# A nanobody against a GreA/GreB C-terminal domain protein

The target is a transcription elongation factor GreA/GreB C-terminal domain-containing protein from an unclassified Caulobacter.

Target sequence: MTERPPLHLAEADFDALSVLVGDHPSTDAPGPALLAEELARAKVVAEADLPVGAVRLGSEVAYFDSRSKMIRRVVLVPPAEADLTARRVSVLTPVGAALIGLSAGDAFCDDSGRELRVIEVVAPGALV

Starting nanobody, numbered sequentially along the chain: EVQLVESGGGLVQAGGSLRLSCVASGITISNRILAWYRQPPGNERDWVATISKTSTFYADSVKGRFTVSRDNAKNTLYLQMNSLEPEDTATYYCWDLRSKIWGQGTLVTVSS

Computed backbone of the complex, before any changes:
């Protein structure tokens, strides 16, 4: 099995995500653990070098979930802004952590075999 | 009012081809995320294919045999199904992510 390629993150995103993970130490929850793992091996790049269409904080993401077999659309937000009735999903949830840094066509597969595949990414503030 | 109306289903022999159509009204399909699902007799609805603004995506079981496309001028989503197998027998539905509306379905029967 090849390891996942490192995520590319803008410096501001890396810093914000690092703070969020640090504010939730010692929970044995899979979301924070996954995000911490991704941050440890991320490549920090200049904003101009970030791949266009990469999932970031504030991105609106449509993705296929192999467990439900449904396509869902969510906005990735910090934990304090989470609201499932408005489809605002915390980056510290398993889904949120899995989607950060992916682009359309990329997939995350967890240990249970659940696949999350990115269909479309709308960048923060790119609506209309 | 959003409506999706599928057509083009029917009886076909294994190895054959069919093209399904999904005509939309009440929405413009350009740049929308649209999908085909199917429900085999006595089974749950399964994902088949998705079209986004820039890309198409397929379930492993149909890759290389099925092609999803759209015609914006006709406001119609298509599913071209080639090399059909008896396991492709199902009612096929189109679905729009934004409205969450399903079509009524069109039955495809593939005989051996």
């Amino acid at each position: 099995m090849t390891e996942r390629p490192p995520l590319h993150l803008a410096e501001a995103d890396f810093d914000a995500l690092s703070v969020l993970v640090g504010d939730h130490p010692s929970t044995d929850a899979p979301g924070p653990a996954l995000l911490a793992e991704e941050l440890a091996r991320a490549k920090v790049v200049a904003e101009a070098d970030l791949p266009v269409g990469a999932v970031r904080l504030g991105s609106e993401v449509a993705y296929f979930d192999s467990r439900s077999k449904m396509i869902r659309r969510v906005v990735l937000v910090p934990p304090a802004e989470a609201d499932l009735t408005a489809r605002r999903v915390s980056v510290l949830t398993p889904v949120g952590a899995a989607l950060i840094g992916l682009s359309a066509g990329d997939a995350f597969c967890d240990d249970s075999g659940r696949e999350l595949r990115v269909i479309e990414v709308v960048a923060p503030g790119a609506l209309v | 009012e959003v409506q999706l109306v599928e057509s083009g289903g029917g009886l076909v022999q294994a190895g054959g081809s069919l093209r399904l159509s999904c005509v939309a009204s009440g929405i413009t399909i350009s740049n929308r995320i649209l999908a085909w699902y199917r429900q085999p007799p006595g089974n749950e609805r399964d994902w088949v294919a998705t079209i986004s603004k820039t890309s198409t995506f397929y379930a492993d079981s149909v890759k290389g045999r099925f092609t999803v496309s759209r015609d914006n001028a006709k406001n119609t989503l298509y599913l071209q199904m080639n090399s059909l197998e008896p396991e492709d027998t199902a009612t096929y539905y189109c679905w729009d992510l934004r409205s969450k509306i399903w079509g009524q379905g069109t039955l495809v029967t593939v005989s051996s």

All structures here are computed models, and the binding outcomes drawn from them are predictions, not measurements.

## The binder's loops and the target's strands

What happens when the binder takes Asn31Gly/Ala35Glu/Trp95Ser? In CDR1, Asn31 grazes the target's Glu120 and Ala35 its Ile71, while Trp95 in CDR3 lies against its Met70 and Ile71. The mutant ranks lower than the starting design and has no reliable modeled pose. Losing a broad ring or placing a charge beside a hydrophobic residue could be costly, but the three replacements cannot be judged separately.

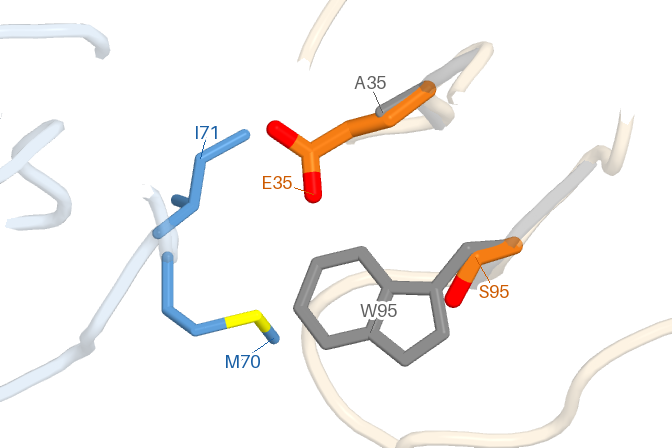
Trp95Ser and Ala35Glu, laid onto the earlier pose near Met70 and Ile71, with old side chains gray, new ones orange and target residues blue. Throughout, dashed lines are the polar contacts of just the one model drawn; the description keeps to bonds found in a majority of the models.

How does Ile33Thr fare, at a CDR1 position that rests on the target's Ile119 and Glu120? It ranks lower, and its placement on the target is uncertain. Threonine keeps isoleucine's branched shape but is smaller and more polar, so it probably covers Ile119 less well.

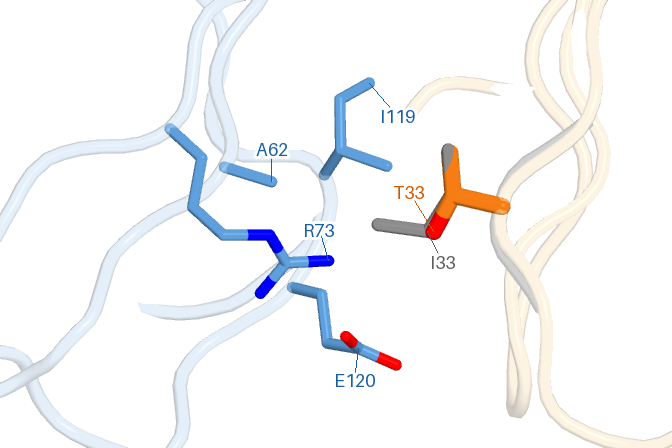
Ile33Thr, laid onto the earlier pose near the target's Ile119 and Glu120.

Leu97 in CDR3 sits against the target's Ile71 and Arg73, so what does Leu97His do? The ranking falls, with no dependable pose. A flat, polar ring may be a poor substitute for leucine against Ile71 and the carbon stem of Arg73.

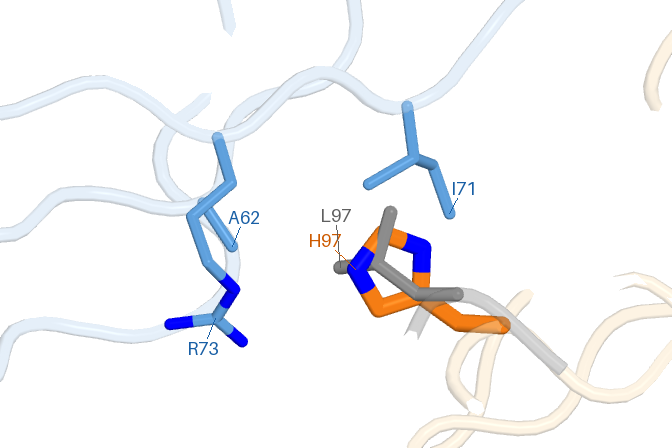
Leu97His with the target's Ala62, Ile71 and Arg73.

What about Phe57Tyr, which adds a hydroxyl to the CDR2 ring lying on the target's Arg117 and Ile119? This mutant ranks below the starting design, and the model cannot place it with confidence. A hydroxyl is costly to take out of water, but no contacts are available to confirm that explanation.

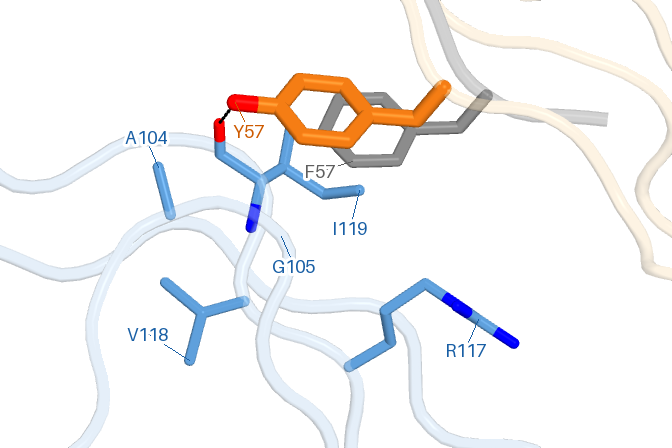
Phe57Tyr with the target's Gly105, Arg117 and Ile119.

And if Phe57Asp puts a negative charge there, in place of the ring that touches the target's Arg117 and Ile119? The result is a lower rank, again without a settled pose. Aspartate could in principle pair with arginine, but it gives up the hydrophobic surface that Ile119 seems to need.

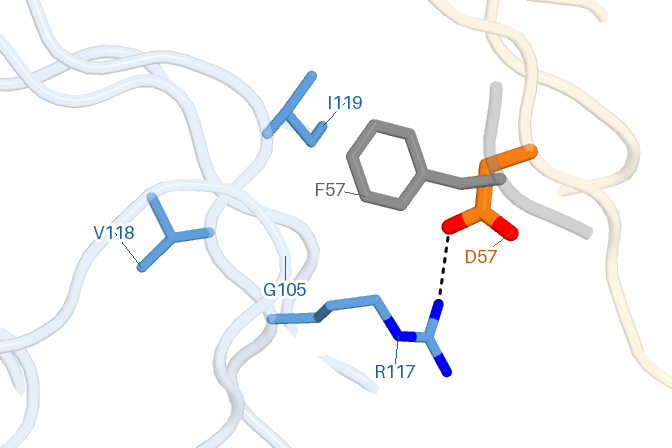
Phe57Asp with the target's Arg117, Val118 and Ile119.

How does the interface respond to more hydrophobic bulk from Thr50Ile/Ser52Ile/Leu97Phe? In CDR2, Thr50 meets the target's Ile71 and Ser52 brushes its Ile119, while Leu97 contacts its Ile71 and Arg73. The combination ranks lower and yields no trustworthy arrangement. The larger side chains may fit poorly together, though none can be singled out.

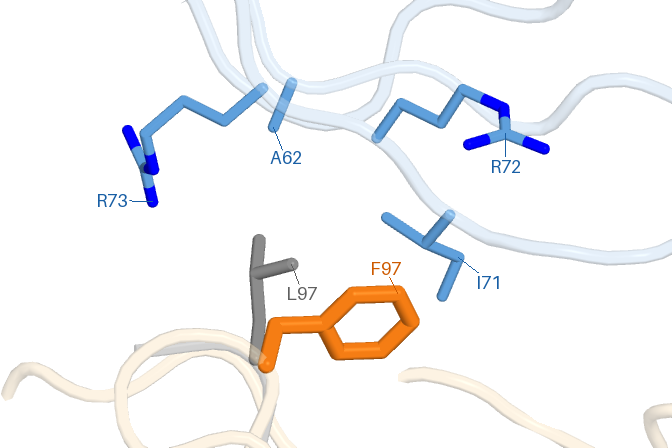
Leu97Phe from this mutant, laid onto the earlier pose near the target's Ile71, Arg72 and Arg73.

What comes of introducing three rings through Ile33Tyr/Ser52Phe/Leu97His? Ile33 and, more faintly, Ser52 touch the target's Ile119 region, and Leu97 touches its Ile71 and Arg73. The starting design stays ahead, as this mutant ranks lower. Its pose is unresolved, and because His97 is unfavorable alone, the result says little about the other two rings.

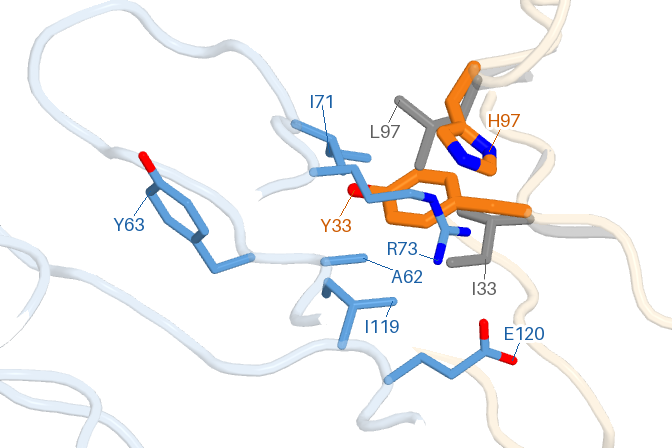
Ile33Tyr and Leu97His, laid onto the earlier pose near the target's Ile71, Arg73, Ile119 and Glu120.

## The rim of the interface

Does it matter if Asn31Gln lengthens a CDR1 side chain that only skims the target's Glu120? The ranking is about level, and the starting design is retained. Gln31 makes the same glancing contact, so the extra reach apparently finds nothing new.

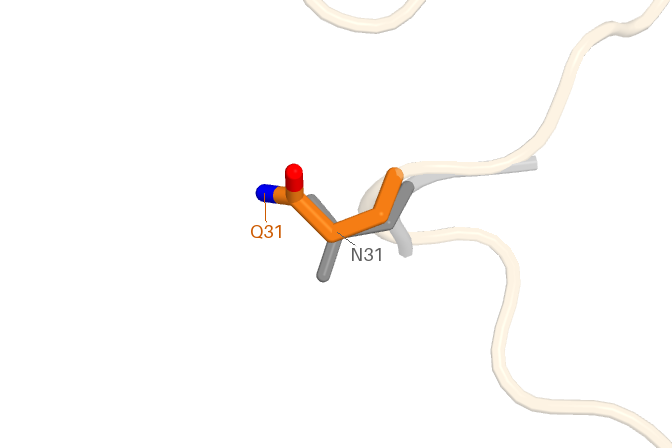
Asn31Gln, with no target residue close enough to be drawn.

Lys100 in CDR3 lies near the target's Arg87, another positive charge, so what follows from Lys100Gln? The mutant ranks higher and becomes the best design so far. Gln100 has no lasting contact with the target, which suggests that the gain comes from relieving repulsion while keeping a polar surface. Elsewhere, the backbone of the binder's Tyr58 gains a hydrogen bond to the target's Arg117.

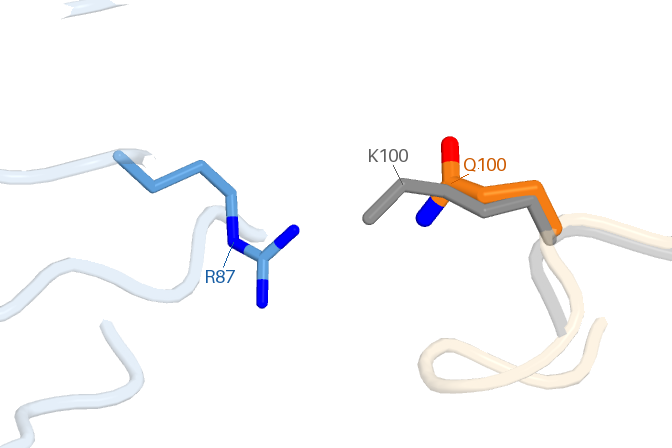
Lys100Gln with the target's Arg87.

With Gln100 in place, what is the effect of Ser52Arg/Tyr58Ile/Leu97Phe? Ser52 lightly touches the target's Ile119 and Glu120, Tyr58 in CDR2 makes the backbone bond to its Arg117, and Leu97 rests on its Ile71 and Arg73. This mutant ranks far lower than the best design so far. No convincing pose emerges, and although all three replacements alter size or shape at the interface, their shares of the loss are unknown.

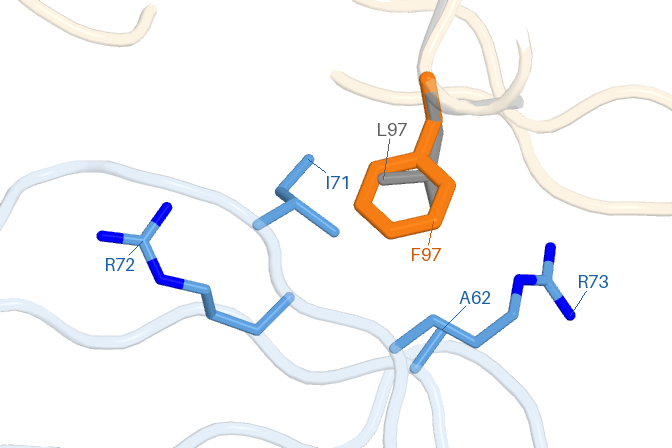
Leu97Phe from this mutant, laid onto the earlier pose near the target's Ala62, Ile71 and Arg73.

Where does Asn31Gly/Lys53Arg/Ser99Thr leave the design? Asn31 and CDR3's Ser99 have no consistent target contact at this stage, and Lys53 in CDR2 just reaches the target's Glu120. The trio ranks higher, and all three replacements are carried forward. Gly31 and Thr99 still lack steady partners and Arg53 only grazes Glu120, so the contacts do not explain the gain or reveal which replacement provides it.

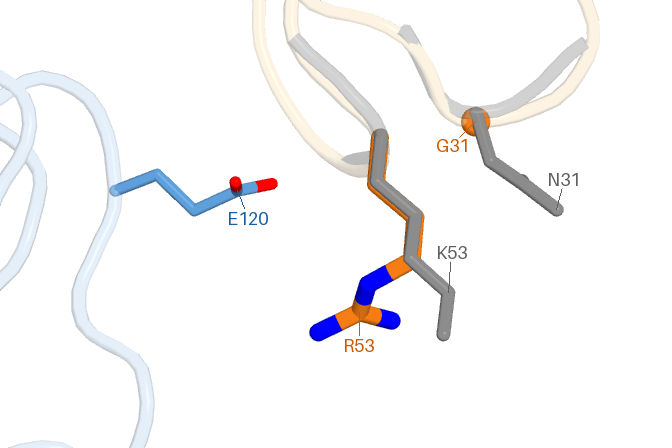
Lys53Arg and Asn31Gly with the target's Glu120.

What if Arg98Asp reverses the charge of a CDR3 residue that has no regular partner on the target? It ranks far higher, making this the best design so far. Asp98 forms a salt bridge with the target's Arg73. A single replacement thus removes a positive charge near that arginine and supplies a complementary one, which probably accounts for the large predicted gain.

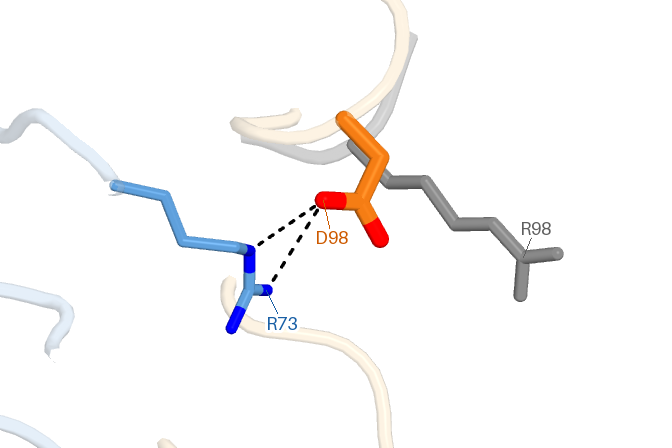
Arg98Asp with the target's Arg73.

## Around the target's Ile119 and Ile71

On the design that now carries Asp98, how does Ile33Trp compare with the isoleucine lying on the target's Ile119 and Glu120? It ranks far lower, and the model no longer settles on a pose. Since both the smaller threonine and the much larger tryptophan fall short, the position seems to need a hydrophobic side chain of about isoleucine's size.

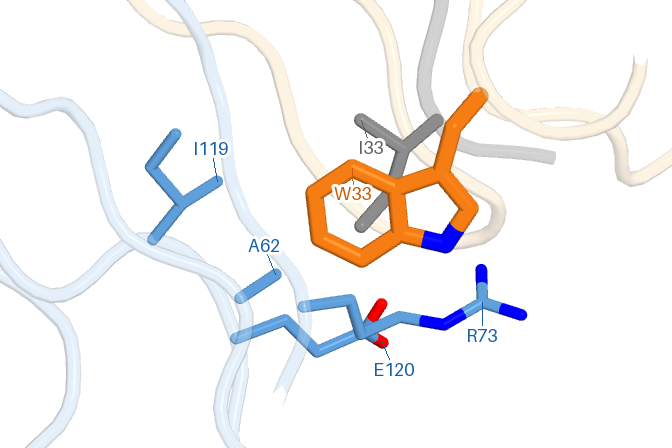
Ile33Trp with the target's Ile119 and Glu120.

Ser52 makes only light contact with the target's Ile119 and Glu120, so what does the amide of Ser52Asn bring? The mutant ranks lower. Asn52 does form a hydrogen bond to the backbone of the target's Ile119, but that bond may not repay the cost of fitting a larger polar group and stripping away its water.

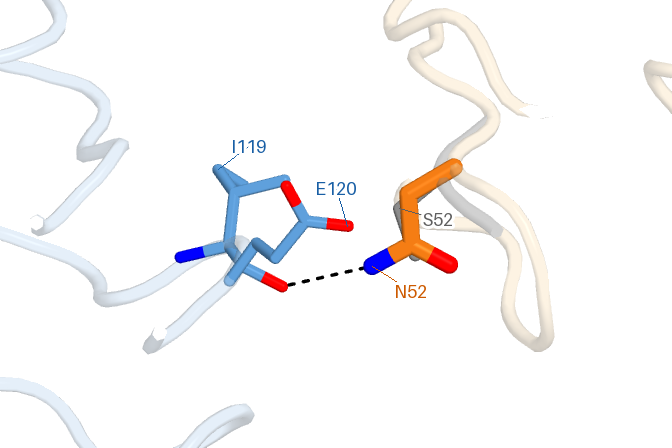
Ser52Asn with the target's Ile119 and Glu120.

What happens when Phe57Leu keeps the position hydrophobic but removes the ring, which now rests on the target's Ile119? The design drops in rank. Leu57 leans on the target's Arg117 instead, and the backbone of the binder's Tyr58 loses its hydrogen bond to that residue. Phenylalanine's shape may both cover Ile119 and hold the neighboring backbone in position.

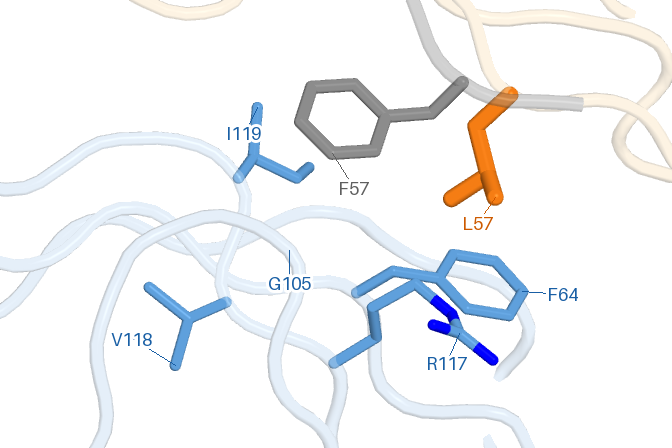
Phe57Leu with the target's Phe64, Arg117 and Ile119.

How do the replacements Ile33Asn/Ala35Leu/Phe57Trp work together? Ile33 contacts the target's Ile119 and Glu120, Ala35 skims its Ile71, and Phe57 lies on its Ile119. Together they rank far lower, leaving the pose in doubt. A polar residue at 33 would fit the earlier loss with threonine, but extra bulk at 35 or 57 could also contribute.

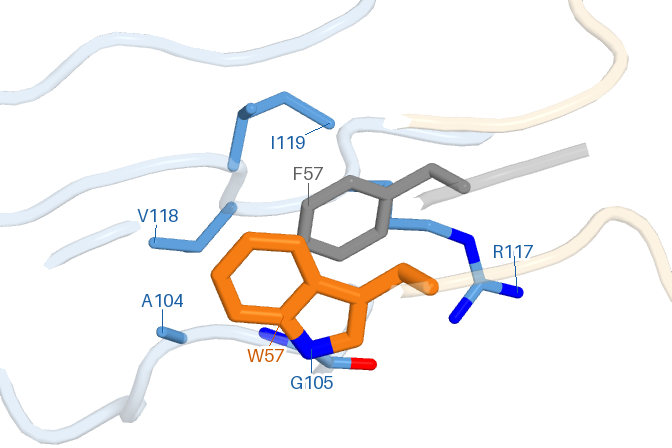
Phe57Trp from this mutant, with the target's Gly105, Arg117 and Ile119.

What does Phe57Tyr/Tyr58Gln/Leu97Phe do across the two sides of the site? Phe57 touches the target's Ile119, Tyr58 bonds through its backbone to the target's Arg117, and Leu97 now lies against the target's Ile71, Arg72 and Arg73. The mutant ranks far below the best design so far.

Yet Tyr57 packs against the target's Gly105 and Ile119 and hydrogen-bonds to the Ile119 backbone, while Phe97 adds the target's Ala62 to leucine's partners. Gln58 has no stable contact, so the bond to Arg117 is gone. That loss may matter, but no single cause is isolated, and added contacts evidently do not ensure stronger predicted binding.

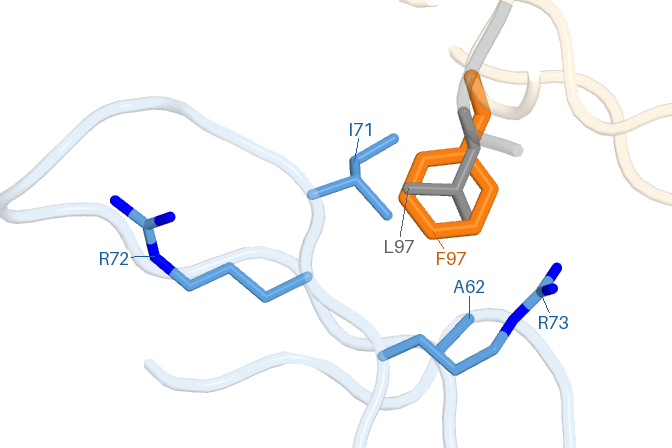
Leu97Phe from this mutant, with the target's Ala62, Ile71, Arg72 and Arg73.

Taken alone, how does Ser52Arg fare, putting a positive charge where serine brushes the target's Ile119 and Glu120? It ranks far lower, with no credible pose. An acidic neighbor does not guarantee a salt bridge, and together with the asparagine result this suggests that position 52 suits a small side chain.

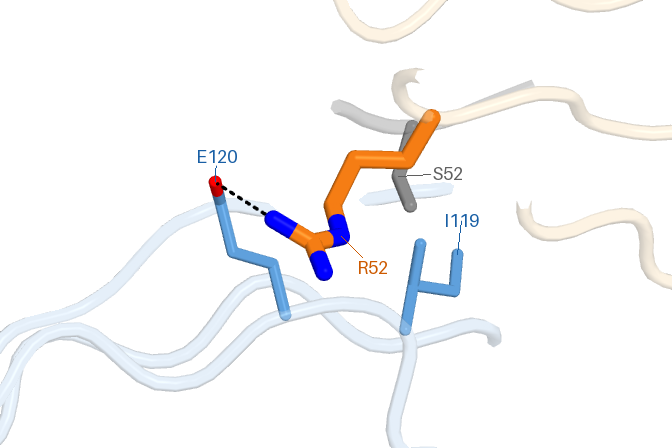
Ser52Arg with the target's Ile119 and Glu120.

What does Leu97Tyr make of leucine's place against the target's Ile71, Arg72 and Arg73? The ranking falls steeply, and the binder's position becomes uncertain. Phenylalanine shows that a ring can be accommodated in a model, but every mutant with a ring here ranks lower, so leucine's branched, nonpolar shape is probably the better match.

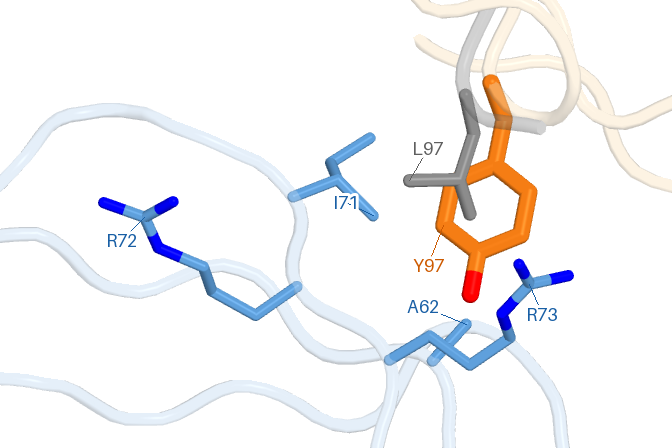
Leu97Tyr with the target's Ala62, Ile71, Arg72 and Arg73.

## The whole interface

The best design overall carries Asn31Gly/Lys53Arg/Arg98Asp/Ser99Thr/Lys100Gln. It ranks far higher than the starting design, and its interface is predicted with moderate confidence.

Its sequence: EVQLVESGGGLVQAGGSLRLSCVASGITISGRILAWYRQPPGNERDWVATISRTSTFYADSVKGRFTVSRDNAKNTLYLQMNSLEPEDTATYYCWDLDTQIWGQGTLVTVSS

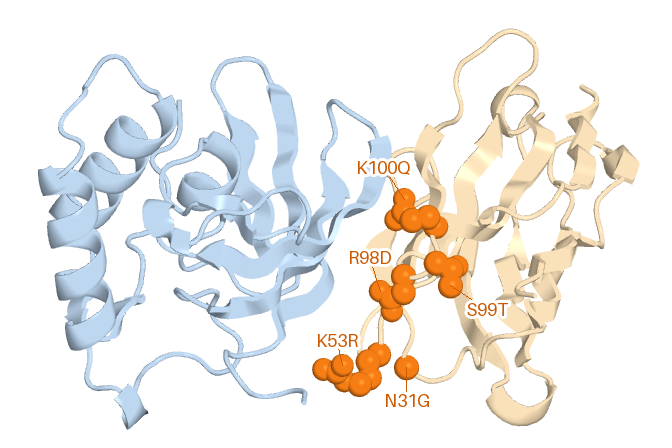
The whole final complex, with the target pale blue, the binder pale orange and the side chains that differ from the start as orange spheres.

The predictions favor a binder that covers the hydrophobic side chains on the target's strands with closely matched shapes. The target's Ile119 takes the binder's medium-sized Ile33 and plain aromatic Phe57, with a small serine beside them at 52 and the Tyr58 backbone bonded to the target's Arg117. The target's Ile71 takes the binder's Thr50, Trp95 and Leu97, although the first two are never replaced alone.

The nanobody framework contributes too, in contacts that no mutant tests. Its Trp47 lies on the target's Phe64, and its Tyr37 and Trp102 on the target's Met70. The target's Lys69 forms a backbone hydrogen bond with the binder's Tyr37 and a salt bridge with its Asp46.

The clearest predicted gains come from suiting CDR3 to the target's arginines, with an acidic residue at 98 to pair with Arg73 and a neutral polar one at 100 near Arg87. The predictions disfavor positive charge at those two binder positions, polar or oversized residues at 33, larger side chains at 52, rings at 97, and giving up phenylalanine at 57.